# Nanobody variants against an Htaa domain-containing protein

The starting design is a nanobody (VHH) that sits against a Streptomyces Htaa domain-containing protein mainly through its third complementarity-determining loop, CDR3.

Target sequence, possibly a single domain of the protein: MAPSAPLPVRLANASWQLRATRLVLRTLTFRGVVTVRGRSGSVRMLRFTARSVDAVGLDVTVRQGGTTLRLRAREAATSTLEGRNNGVVTLYLRELTGTVAARAGTPLPPHGAVTVTPDAIPNWLTNQPAPARTLTLTGATASHLTACDADLTVPGPQIRVGVR

Starting nanobody: QVQLQESGGGLVQAGGSLRLSCTTSGRNFSTILLSWFRQAPGEEREFVGAITAKFSSIDYADSVKGRFTISRDNAKNTFYLQMNSLKTEDTAVYYCAALGSPLDMGLLFELYWGQGTQVTVSS

Predicted structure:
């Protein structure tokens, strides 16, 4: 049984989803499935470390009580998440989807669509002598993505809002 | 921990004006977006308008466009909703909200809510 990782309680306050037309995960290492404590109990999450993450066309949707708030970078703009203090970004998320467009490392991930959850982890993520790898996904979606020890830069964000 | 406090609500006649204020406080929080919502009795909470923290973009619901204006005073950590040409349909509890992330978390999008302030528009 893996020990619980510390994580801010705020993760349980809203349902949110991050999308990008392209997501570049540099020096990505899978760090296992962890159990974290949220406001409404324990949840299982994927943990990764990366040196940096680029998100082209960042699109964040936050849903709460039937209200949807959407914050978008412009389609061609790159938002950047970089580790502080020459460190790494620690990423926690419940689901990662996308289409593998570029890859490095051994073993190579297959091209094509992937879905990664705590209950469905591809062998190419776990079957390592674990060199870090760079992974590019197109049409990427990440749910409940939390990044720790990192700085986020979002160029020129736009607001879009709907009810539902 | 982020706290939001609305003020400025009250009773006003149709055609009148009110200015709502939302003061933000707390530590270890990086605000991305500040917004106003409203909720009439028996209805879902409705978006009114929003402004980015750097004022690069402002958006309004169609029902208030041209009548309501959002502005911000960074020196006072306060943002405002100026409501003009008020209609009885504008009667609601108005909430301010902040989308942002704790400063110790690089990418965590949470929406924080104030307690609300009542606006009543009489005919």
């Amino acid at each position: 049984m893996a020990p619980s990782a510390p994580l801010p309680v705020r993760l349980a306050n809203a349902s949110w989803q991050l999308r990008a037309t392209r997501l570049v995960l540099r020096t990505l290492t899978f760090r296992g499935v962890v159990t974290v404590r949220g406001r409404s109990g324990s949840v299982r999450m994927l943990r990764f470390t990366a040196r940096s993450v680029d998100a082209v066309g960042l699109d964040v949707t936050v849903r709460q009580g039937g209200t949807t708030l959407r914050l978008r970078a412009r389609e061609a703009a790159t938002s950047t998440l970089e580790g502080r203090n020459n460190g790494v970004v620690t990423l926690y998320l419940r689901e990662l989807t996308g289409t593998v467009a570029a890859r490095a490392g051994t073993p190579l991930p297959p091209h094509g669509a992937v879905t990664v959850t705590p209950d469905a982890i591809p062998n190419w993520l776990t079957n390592q002598p674990a060199p870090a790898r760079t992974l590019t996904l197109t049409g990427a979606t990440a749910s409940h993505l939390t990044a720790c020890d990192a700085d986020l830069t979002v160029p020129g964000p736009q607001i879009r809002v709907g009810v539902r | 921990q982020v706290q939001l406090q609305e003020s400025g609500g009250g009773l006003v006649q149709a055609g009148g004006s009110l200015r709502l204020s939302c003061t933000t406080s707390g530590r270890n929080f990086s605000t991305i977006l500040l917004s106003w919502f409203r909720q009439a009795p028996g209805e879902e909470r409705e978006f009114v308008g929003a402004i980015t923290a750097k004022f690069s973009s402002i958006d309004y619901a169609d029902s208030v466009k041209g009548r309501f204006t959002i502005s911000r005073d960074n020196a006072k950590n306060t943002f405002y909703l100026q409501m003009n040409s008020l209609k009885t349909e504008d009667t609601a509890v108005y909430y301010c909200a902040a989308l942002g992330s704790p400063l110790d978390m690089g990418l965590l999008f949470e929406l924080y809510w104030g307690q609300g302030t009542q606006v009543t528009v009489s005919s």

Numbering is sequential along each chain, without an antibody scheme. Target residues are identified as such, and all others belong to the binder.

The interface is largely hydrophobic. In CDR3, L99 and L111 rest on target L69, L107 and F109 meet target L152, and L107 forms a backbone hydrogen bond with target A147. E110 adds a salt bridge to target R10. All structures and binding changes are computed rather than measured, and reflect a prediction of each variant's interface. Each variant is built on the current lead, initially the starting design.

## 1. L33→M

L33, in CDR1, lies against target I159. With L33→M on the binder, predicted binding is flat relative to the current lead. The variant cannot be placed reliably on the target, so the methionine's contacts are unknown, and leucine stays.

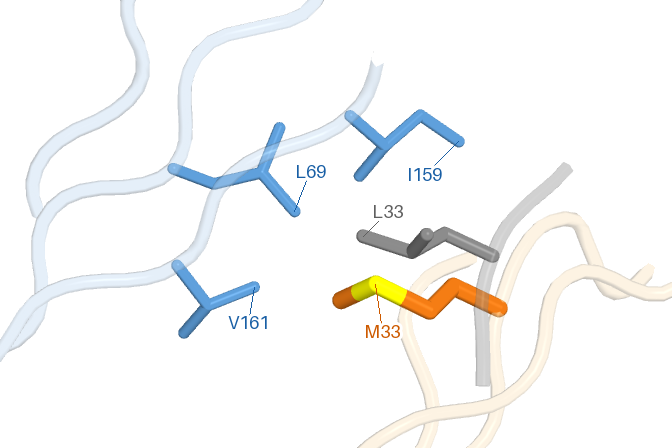
L33→M near target L69, I159 and V161, with the old side chain gray, the new one orange and target residues blue. The close-ups each come from a single predicted structure, whose polar contacts are dashed; the text goes by what most predictions agree on, which may be fewer bonds.

## 2. L99→F

Here L99→F is examined, at a CDR3 leucine touching target L69 and L71. Predicted binding is essentially unaffected, and the mutation is not kept. F99 contacts target V62 and L69, while F109 loses target V60. The ring seems to exchange one set of hydrophobic contacts for another.

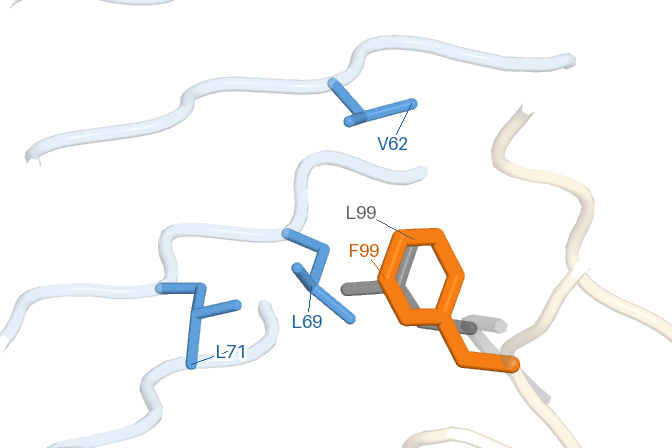
L99→F beside target V62, L69 and L71.

## 3. L103→P + F109→L

In CDR3, L103 has no consistent partner, while F109 touches target V60 and L152. Modelled binding after L103→P + F109→L remains comparable, and neither is kept. P103 also lacks a partner, and L109 meets target W16, which may offset the loss of the ring's contacts.

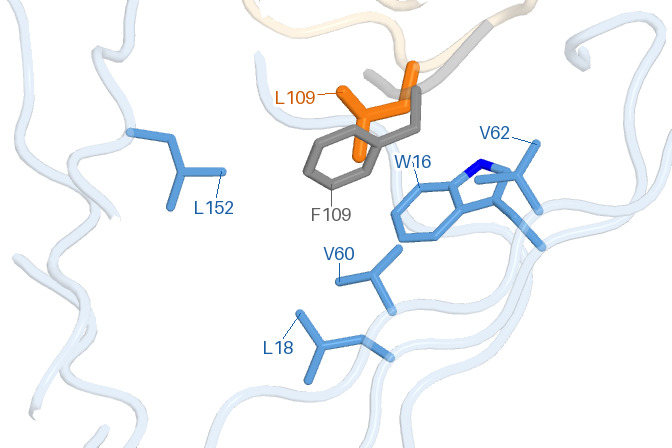
F109→L among target W16, L18, V60, V62 and L152.

## 4. I32→L

I32, in CDR1, makes no lasting contact with the target. I32→L leaves predicted binding level with the current lead, so isoleucine stays. The variant's placement is uncertain, but little effect is plausible for a conservative change at an unengaged position.

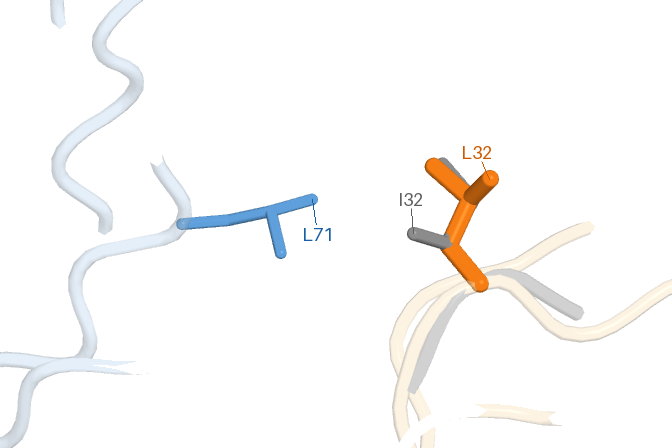
I32→L near target L71, with the variant overlaid on the earlier design's pose.

## 5. T52→L

Here T52→L is examined, at a CDR2 threonine that only grazes target P157. Predicted binding is enhanced, and the variant becomes the current lead. L52 rests on target P157 and I159, and L111 gains target T67. The longer, nonpolar side chain probably covers a hydrophobic patch that threonine hardly reaches.

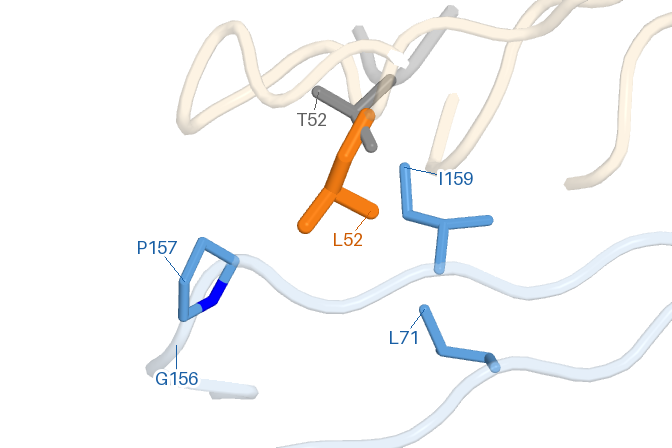
T52→L beside target L71, G156, P157 and I159.

## 6. L108→Q

L108, in CDR3, touches target P8 and T146. Modelled binding after L108→Q improves, and the current lead now carries L52 and Q108.

Q108 hydrogen-bonds to the backbone of target R10 and A12 and lies against target L11, A12, W16 and T146. M105 gains target A12 and L111 gains target Q64, while framework F37 leaves target V161 and the E110 salt bridge is lost. An amide can both donate and accept hydrogen bonds, and its fit to this target loop may outweigh those losses.

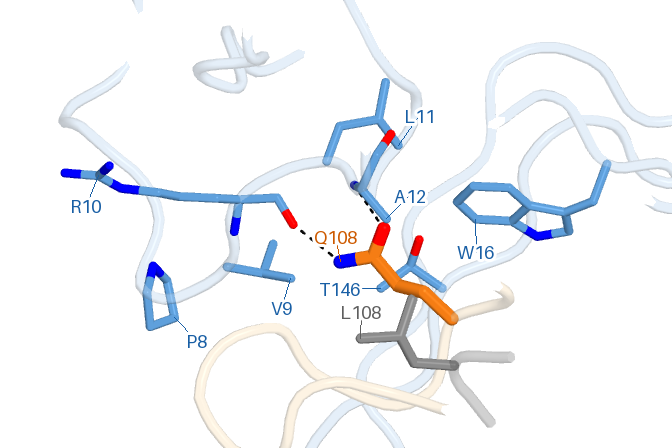
L108→Q among target P8, R10, L11, A12, W16 and T146.

## 7. S57→W + Q108→I

S57, in CDR2, hydrogen-bonds to the backbone of target P157, as Q108 does to that of target R10 and A12. With S57→W + Q108→I, predicted binding is down against the current lead. W57 still touches target P157, and I108 target A12 and T146, but neither keeps its hydrogen bonds. Either loss could be responsible.

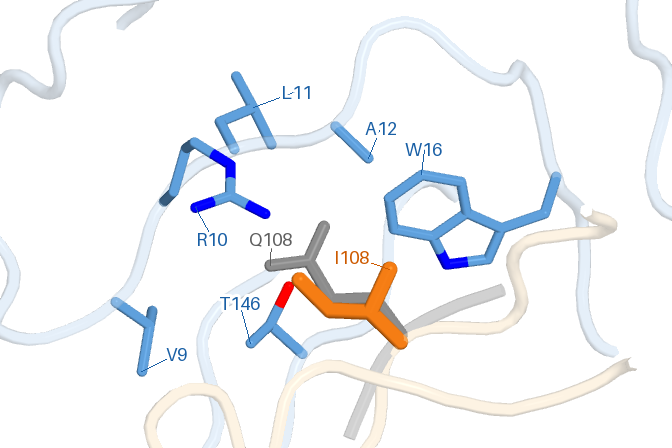
Q108→I near target R10, L11, A12, W16 and T146.

## 8. G106→P

Here G106→P is examined, at a CDR3 glycine that brushes target V9, T146, A147 and C148. Predicted binding is essentially unaffected, and the current lead stands. P106 sits on target A147 and takes over the backbone hydrogen bond from L107. L33 gains target L69, but M105 loses target R10 and A12, so the changes may cancel.

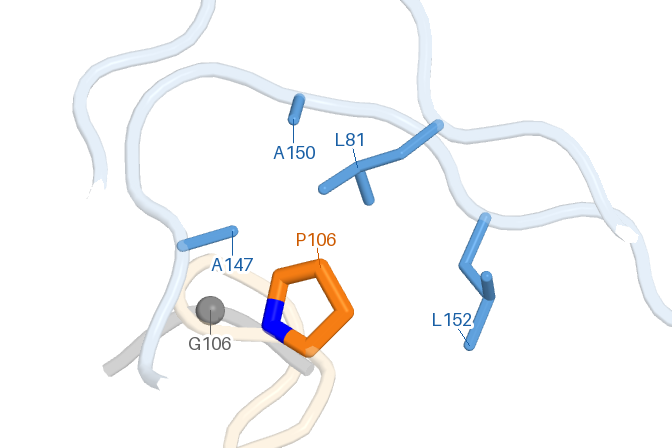
G106→P near target L81, A147, A150 and L152, with the old binder overlaid on the new pose.

## 9. L33→M + G106→W

L33 now touches target V161, while G106 skims the surface around target A147. Modelled binding after L33→M + G106→W remains comparable, and neither is kept.

M33 retains target V161. W106 covers target L81 and L152 and hydrogen-bonds to the backbone of target A147 and A150, and D104 gains a salt bridge to target R84. Losing the L107 bond to target A147 and the M105 contacts with target R10 and A12 may offset these gains.

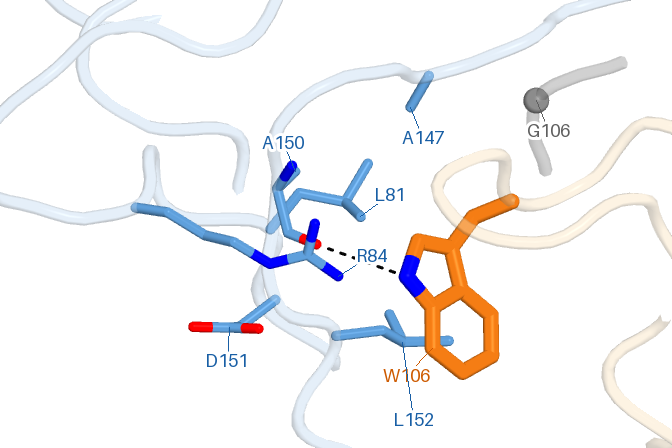
G106→W near target L81, R84, A147, A150 and L152, with the old binder overlaid on the new pose.

## 10. S57→Y + L107→G

S57 hydrogen-bonds to target P157, and L107 lies on target A147 and L152. With S57→Y + L107→G, predicted binding is sharply down against the current lead. No dependable pose emerges. Glycine may remove a hydrophobic anchor and loosen CDR3, though tyrosine could also contribute.

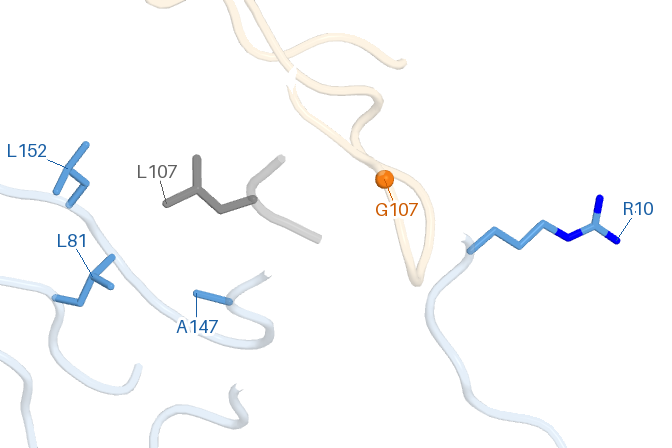
L107→G near target R10, L81, A147 and L152, with the variant overlaid on the earlier design's pose.

## 11. A50→W + Q108→W

Here A50→W + Q108→W is examined. A50, in CDR2, touches target V161, and Q108 bonds to the target R10–A12 loop. Predicted binding is greatly diminished. The variant has no reliable placement, so crowding by one or both tryptophans is only a possible explanation.

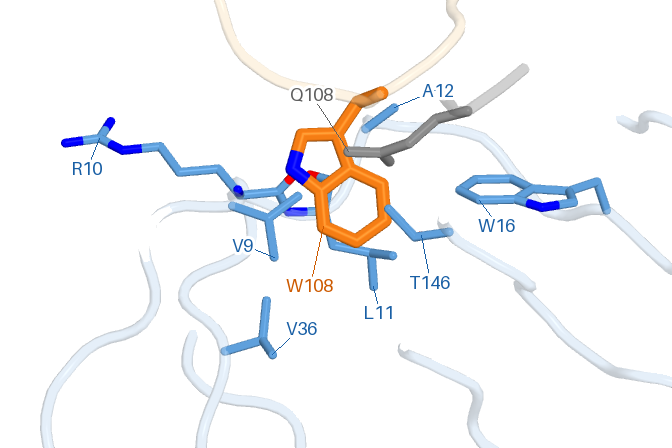
Q108→W near target R10, A12, W16, V36 and T146, with the variant overlaid on the earlier design's pose.

## 12. F55→V + Q108→H

F55, in CDR2, rests on target P157, while Q108 spans the backbone of target R10 and A12. Modelled binding after F55→V + Q108→H deteriorates. The binder shifts, and V55 only grazes target T153. H108 touches target R10 and hydrogen-bonds to target T146 instead of the loop backbone. Lost ring packing and lost backbone bonds may both matter.

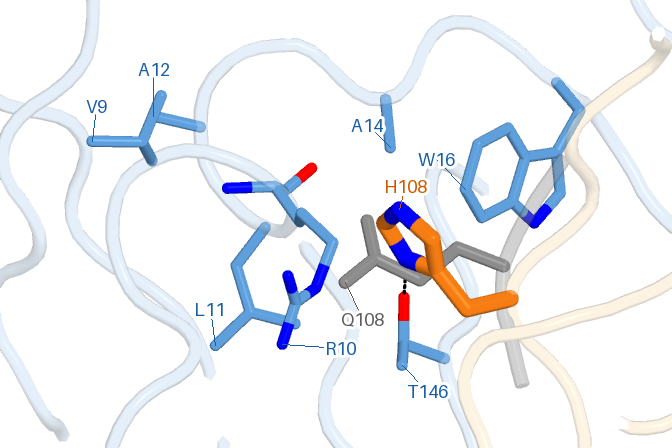
Q108→H among target R10, A12, A14, W16 and T146.

## 13. M105→G + Q108→D

M105, in CDR3, lies against target R10 and A12, the same residues that bond to Q108. With M105→G + Q108→D, predicted binding is far below the current lead.

G105 scarcely reaches target C148, and D108 keeps the bond to target A12 but not target R10. The binder moves, separating L52 from target I159 and breaking the L107 bond to target A147. Removing methionine may loosen CDR3, and a carboxylate cannot donate hydrogen bonds as an amide does, but the effects are not separated.

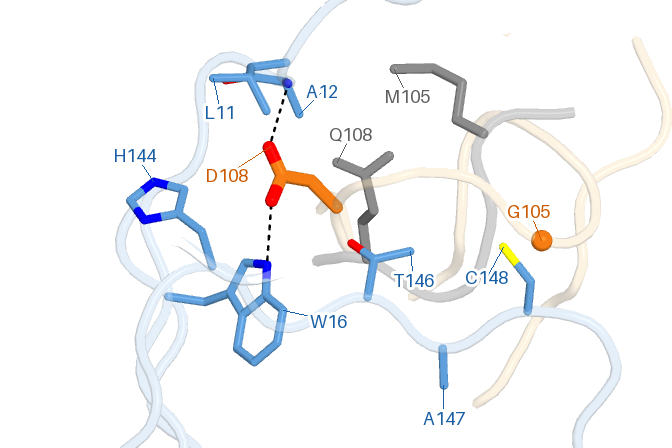
M105→G + Q108→D near target L11, A12, W16, T146 and C148.

## 14. Q108→Y

Here Q108→Y is examined alone, replacing the amide that bonds to target R10 and A12. Predicted binding is diminished. Y108 touches target A12 and T146 without those bonds, and M105 loses target A12. The rigid ring probably fits this site less well than glutamine.

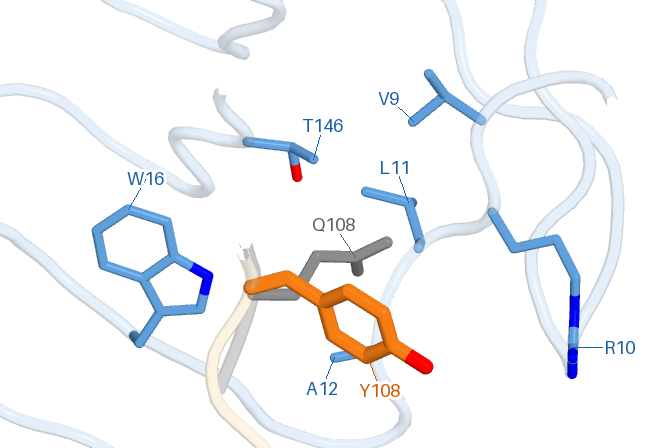
Q108→Y beside target R10, L11, A12, W16 and T146.

## 15. L99→I + F109→I

L99 now contacts target V62, L69 and L71, and F109 contacts target W16, V60 and V62. Modelled binding after L99→I + F109→I deteriorates severely. No trustworthy pose is available to explain this. Isoleucine branches close to the backbone and may fit these hydrophobic strands poorly at one or both positions.

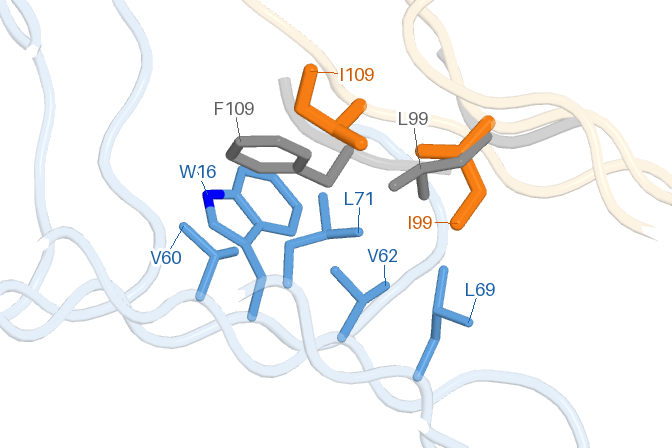
L99→I + F109→I near target W16, V60, V62, L69 and L71, with the variant overlaid on the earlier design's pose.

## 16. G106→P + Q108→L

G106 makes only glancing contact around target A147, and Q108 bonds to target R10 and A12. With G106→P + Q108→L, predicted binding is up, and this variant becomes the current lead, retaining L52.

P106 lies on target A147 and A150 and replaces L107 as the backbone partner of target A147. L108 touches target R10, A12 and T146, M105 gains target T146, L107 gains target L145, and the E110 salt bridge returns. Proline alone is neutral (variant 8), and leucine trails glutamine alongside G106 (variant 6), so the positions appear coupled. Proline may hold CDR3 in a shape that suits leucine.

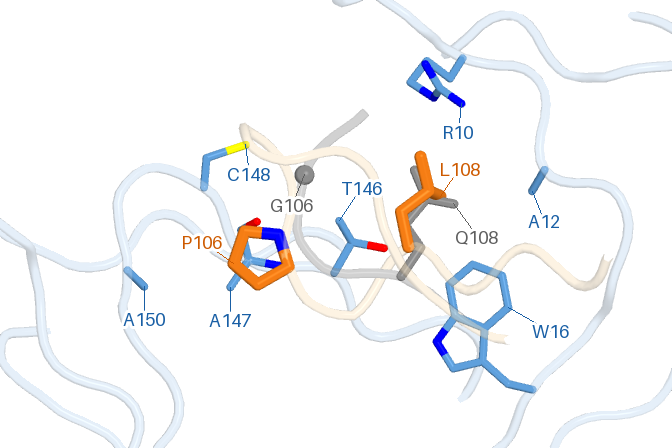
G106→P + Q108→L among target R10, A12, T146, A147 and A150.

## 17. I32→F + F55→H

Here I32→F + F55→H is examined. I32 now brushes target L71, and F55 covers target P157. Predicted binding is greatly diminished. F32 contacts target L71 and H55 keeps target P157, so local contacts do not explain the drop. Backbone hydrogen bonds from P106 to target A147 and from L111 to target N13 disappear, suggesting an indirect effect on CDR3.

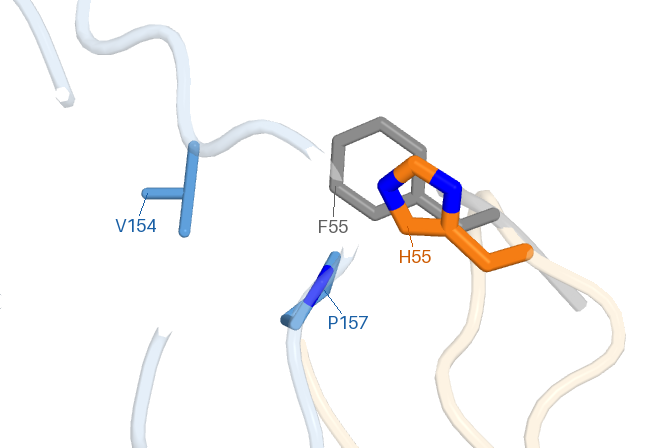
F55→H beside target V154 and P157.

## 18. P102→H + L111→I

In CDR3, P102 grazes target R10, while L111 rests on target Q64 and L69 and bonds through its backbone to target N13 and Q64. Modelled binding after P102→H + L111→I deteriorates sharply. H102 finds no steady partner. I111 adds target V62 but loses the bond to target N13, and framework W113 loses its bond to target Q64. This weakened polar network may be the cause, though neither mutation is isolated.

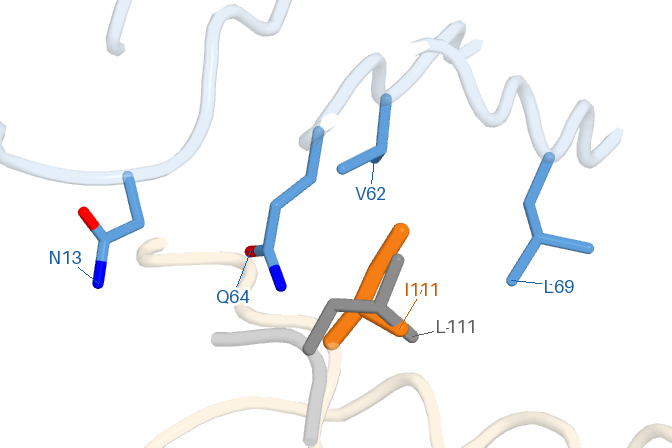
L111→I among target N13, V62, Q64 and L69.

## The best design

Variant 16 is best overall, with predicted binding far better than the start and an interface modelled with moderate confidence. It differs from the start by T52→L + G106→P, since position 108 returns to leucine.

Final nanobody: QVQLQESGGGLVQAGGSLRLSCTTSGRNFSTILLSWFRQAPGEEREFVGAILAKFSSIDYADSVKGRFTISRDNAKNTFYLQMNSLKTEDTAVYYCAALGSPLDMPLLFELYWGQGTQVTVSS

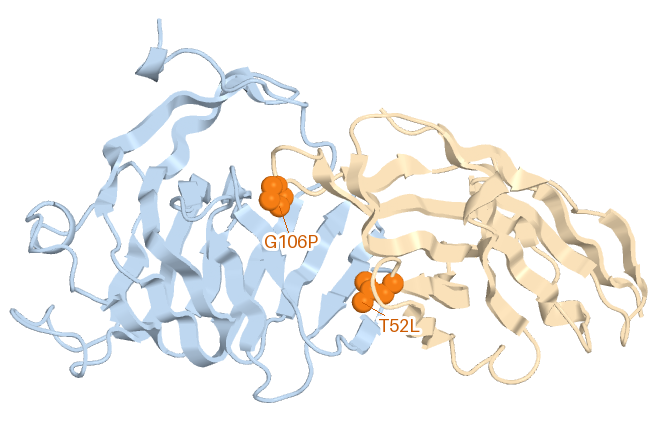
The whole final complex, with the target pale blue, the binder pale orange and side chains that differ from the start as orange spheres.

## What this target wants from a binder

The predictions favor broad hydrophobic coverage, mostly from CDR3: L99 on target V62, L69 and L71, F109 on target W16, V60 and V62, and L107 on target L145 and L152. Phenylalanine at 99 and leucine at 109 are tolerated in the starting background. In CDR2, leucine is preferred to threonine at 52, where it joins F55 on target P157 and reaches target I159. L33 and framework F37 and F47 extend the nonpolar surface.

Polar contacts appear to position this surface. The P106 backbone bonds to target A147, the L111 backbone to target N13 and Q64, and W113 to target Q64, while acidic E110 pairs with target R10. Positions 106 and 108 are best chosen together, with glutamine at 108 favored alongside G106 and leucine alongside P106.

The predictions disfavor tyrosine at 108. Variants with isoleucine, histidine, tryptophan or aspartate there also fall behind, as do those with glycine at 105 or 107, an aromatic at 50 or 57, a replaced F55, isoleucine at both 99 and 109, or P102→H + L111→I. Apart from Q108→Y, these cautions come from paired mutations, so they apply most firmly to the combinations tried.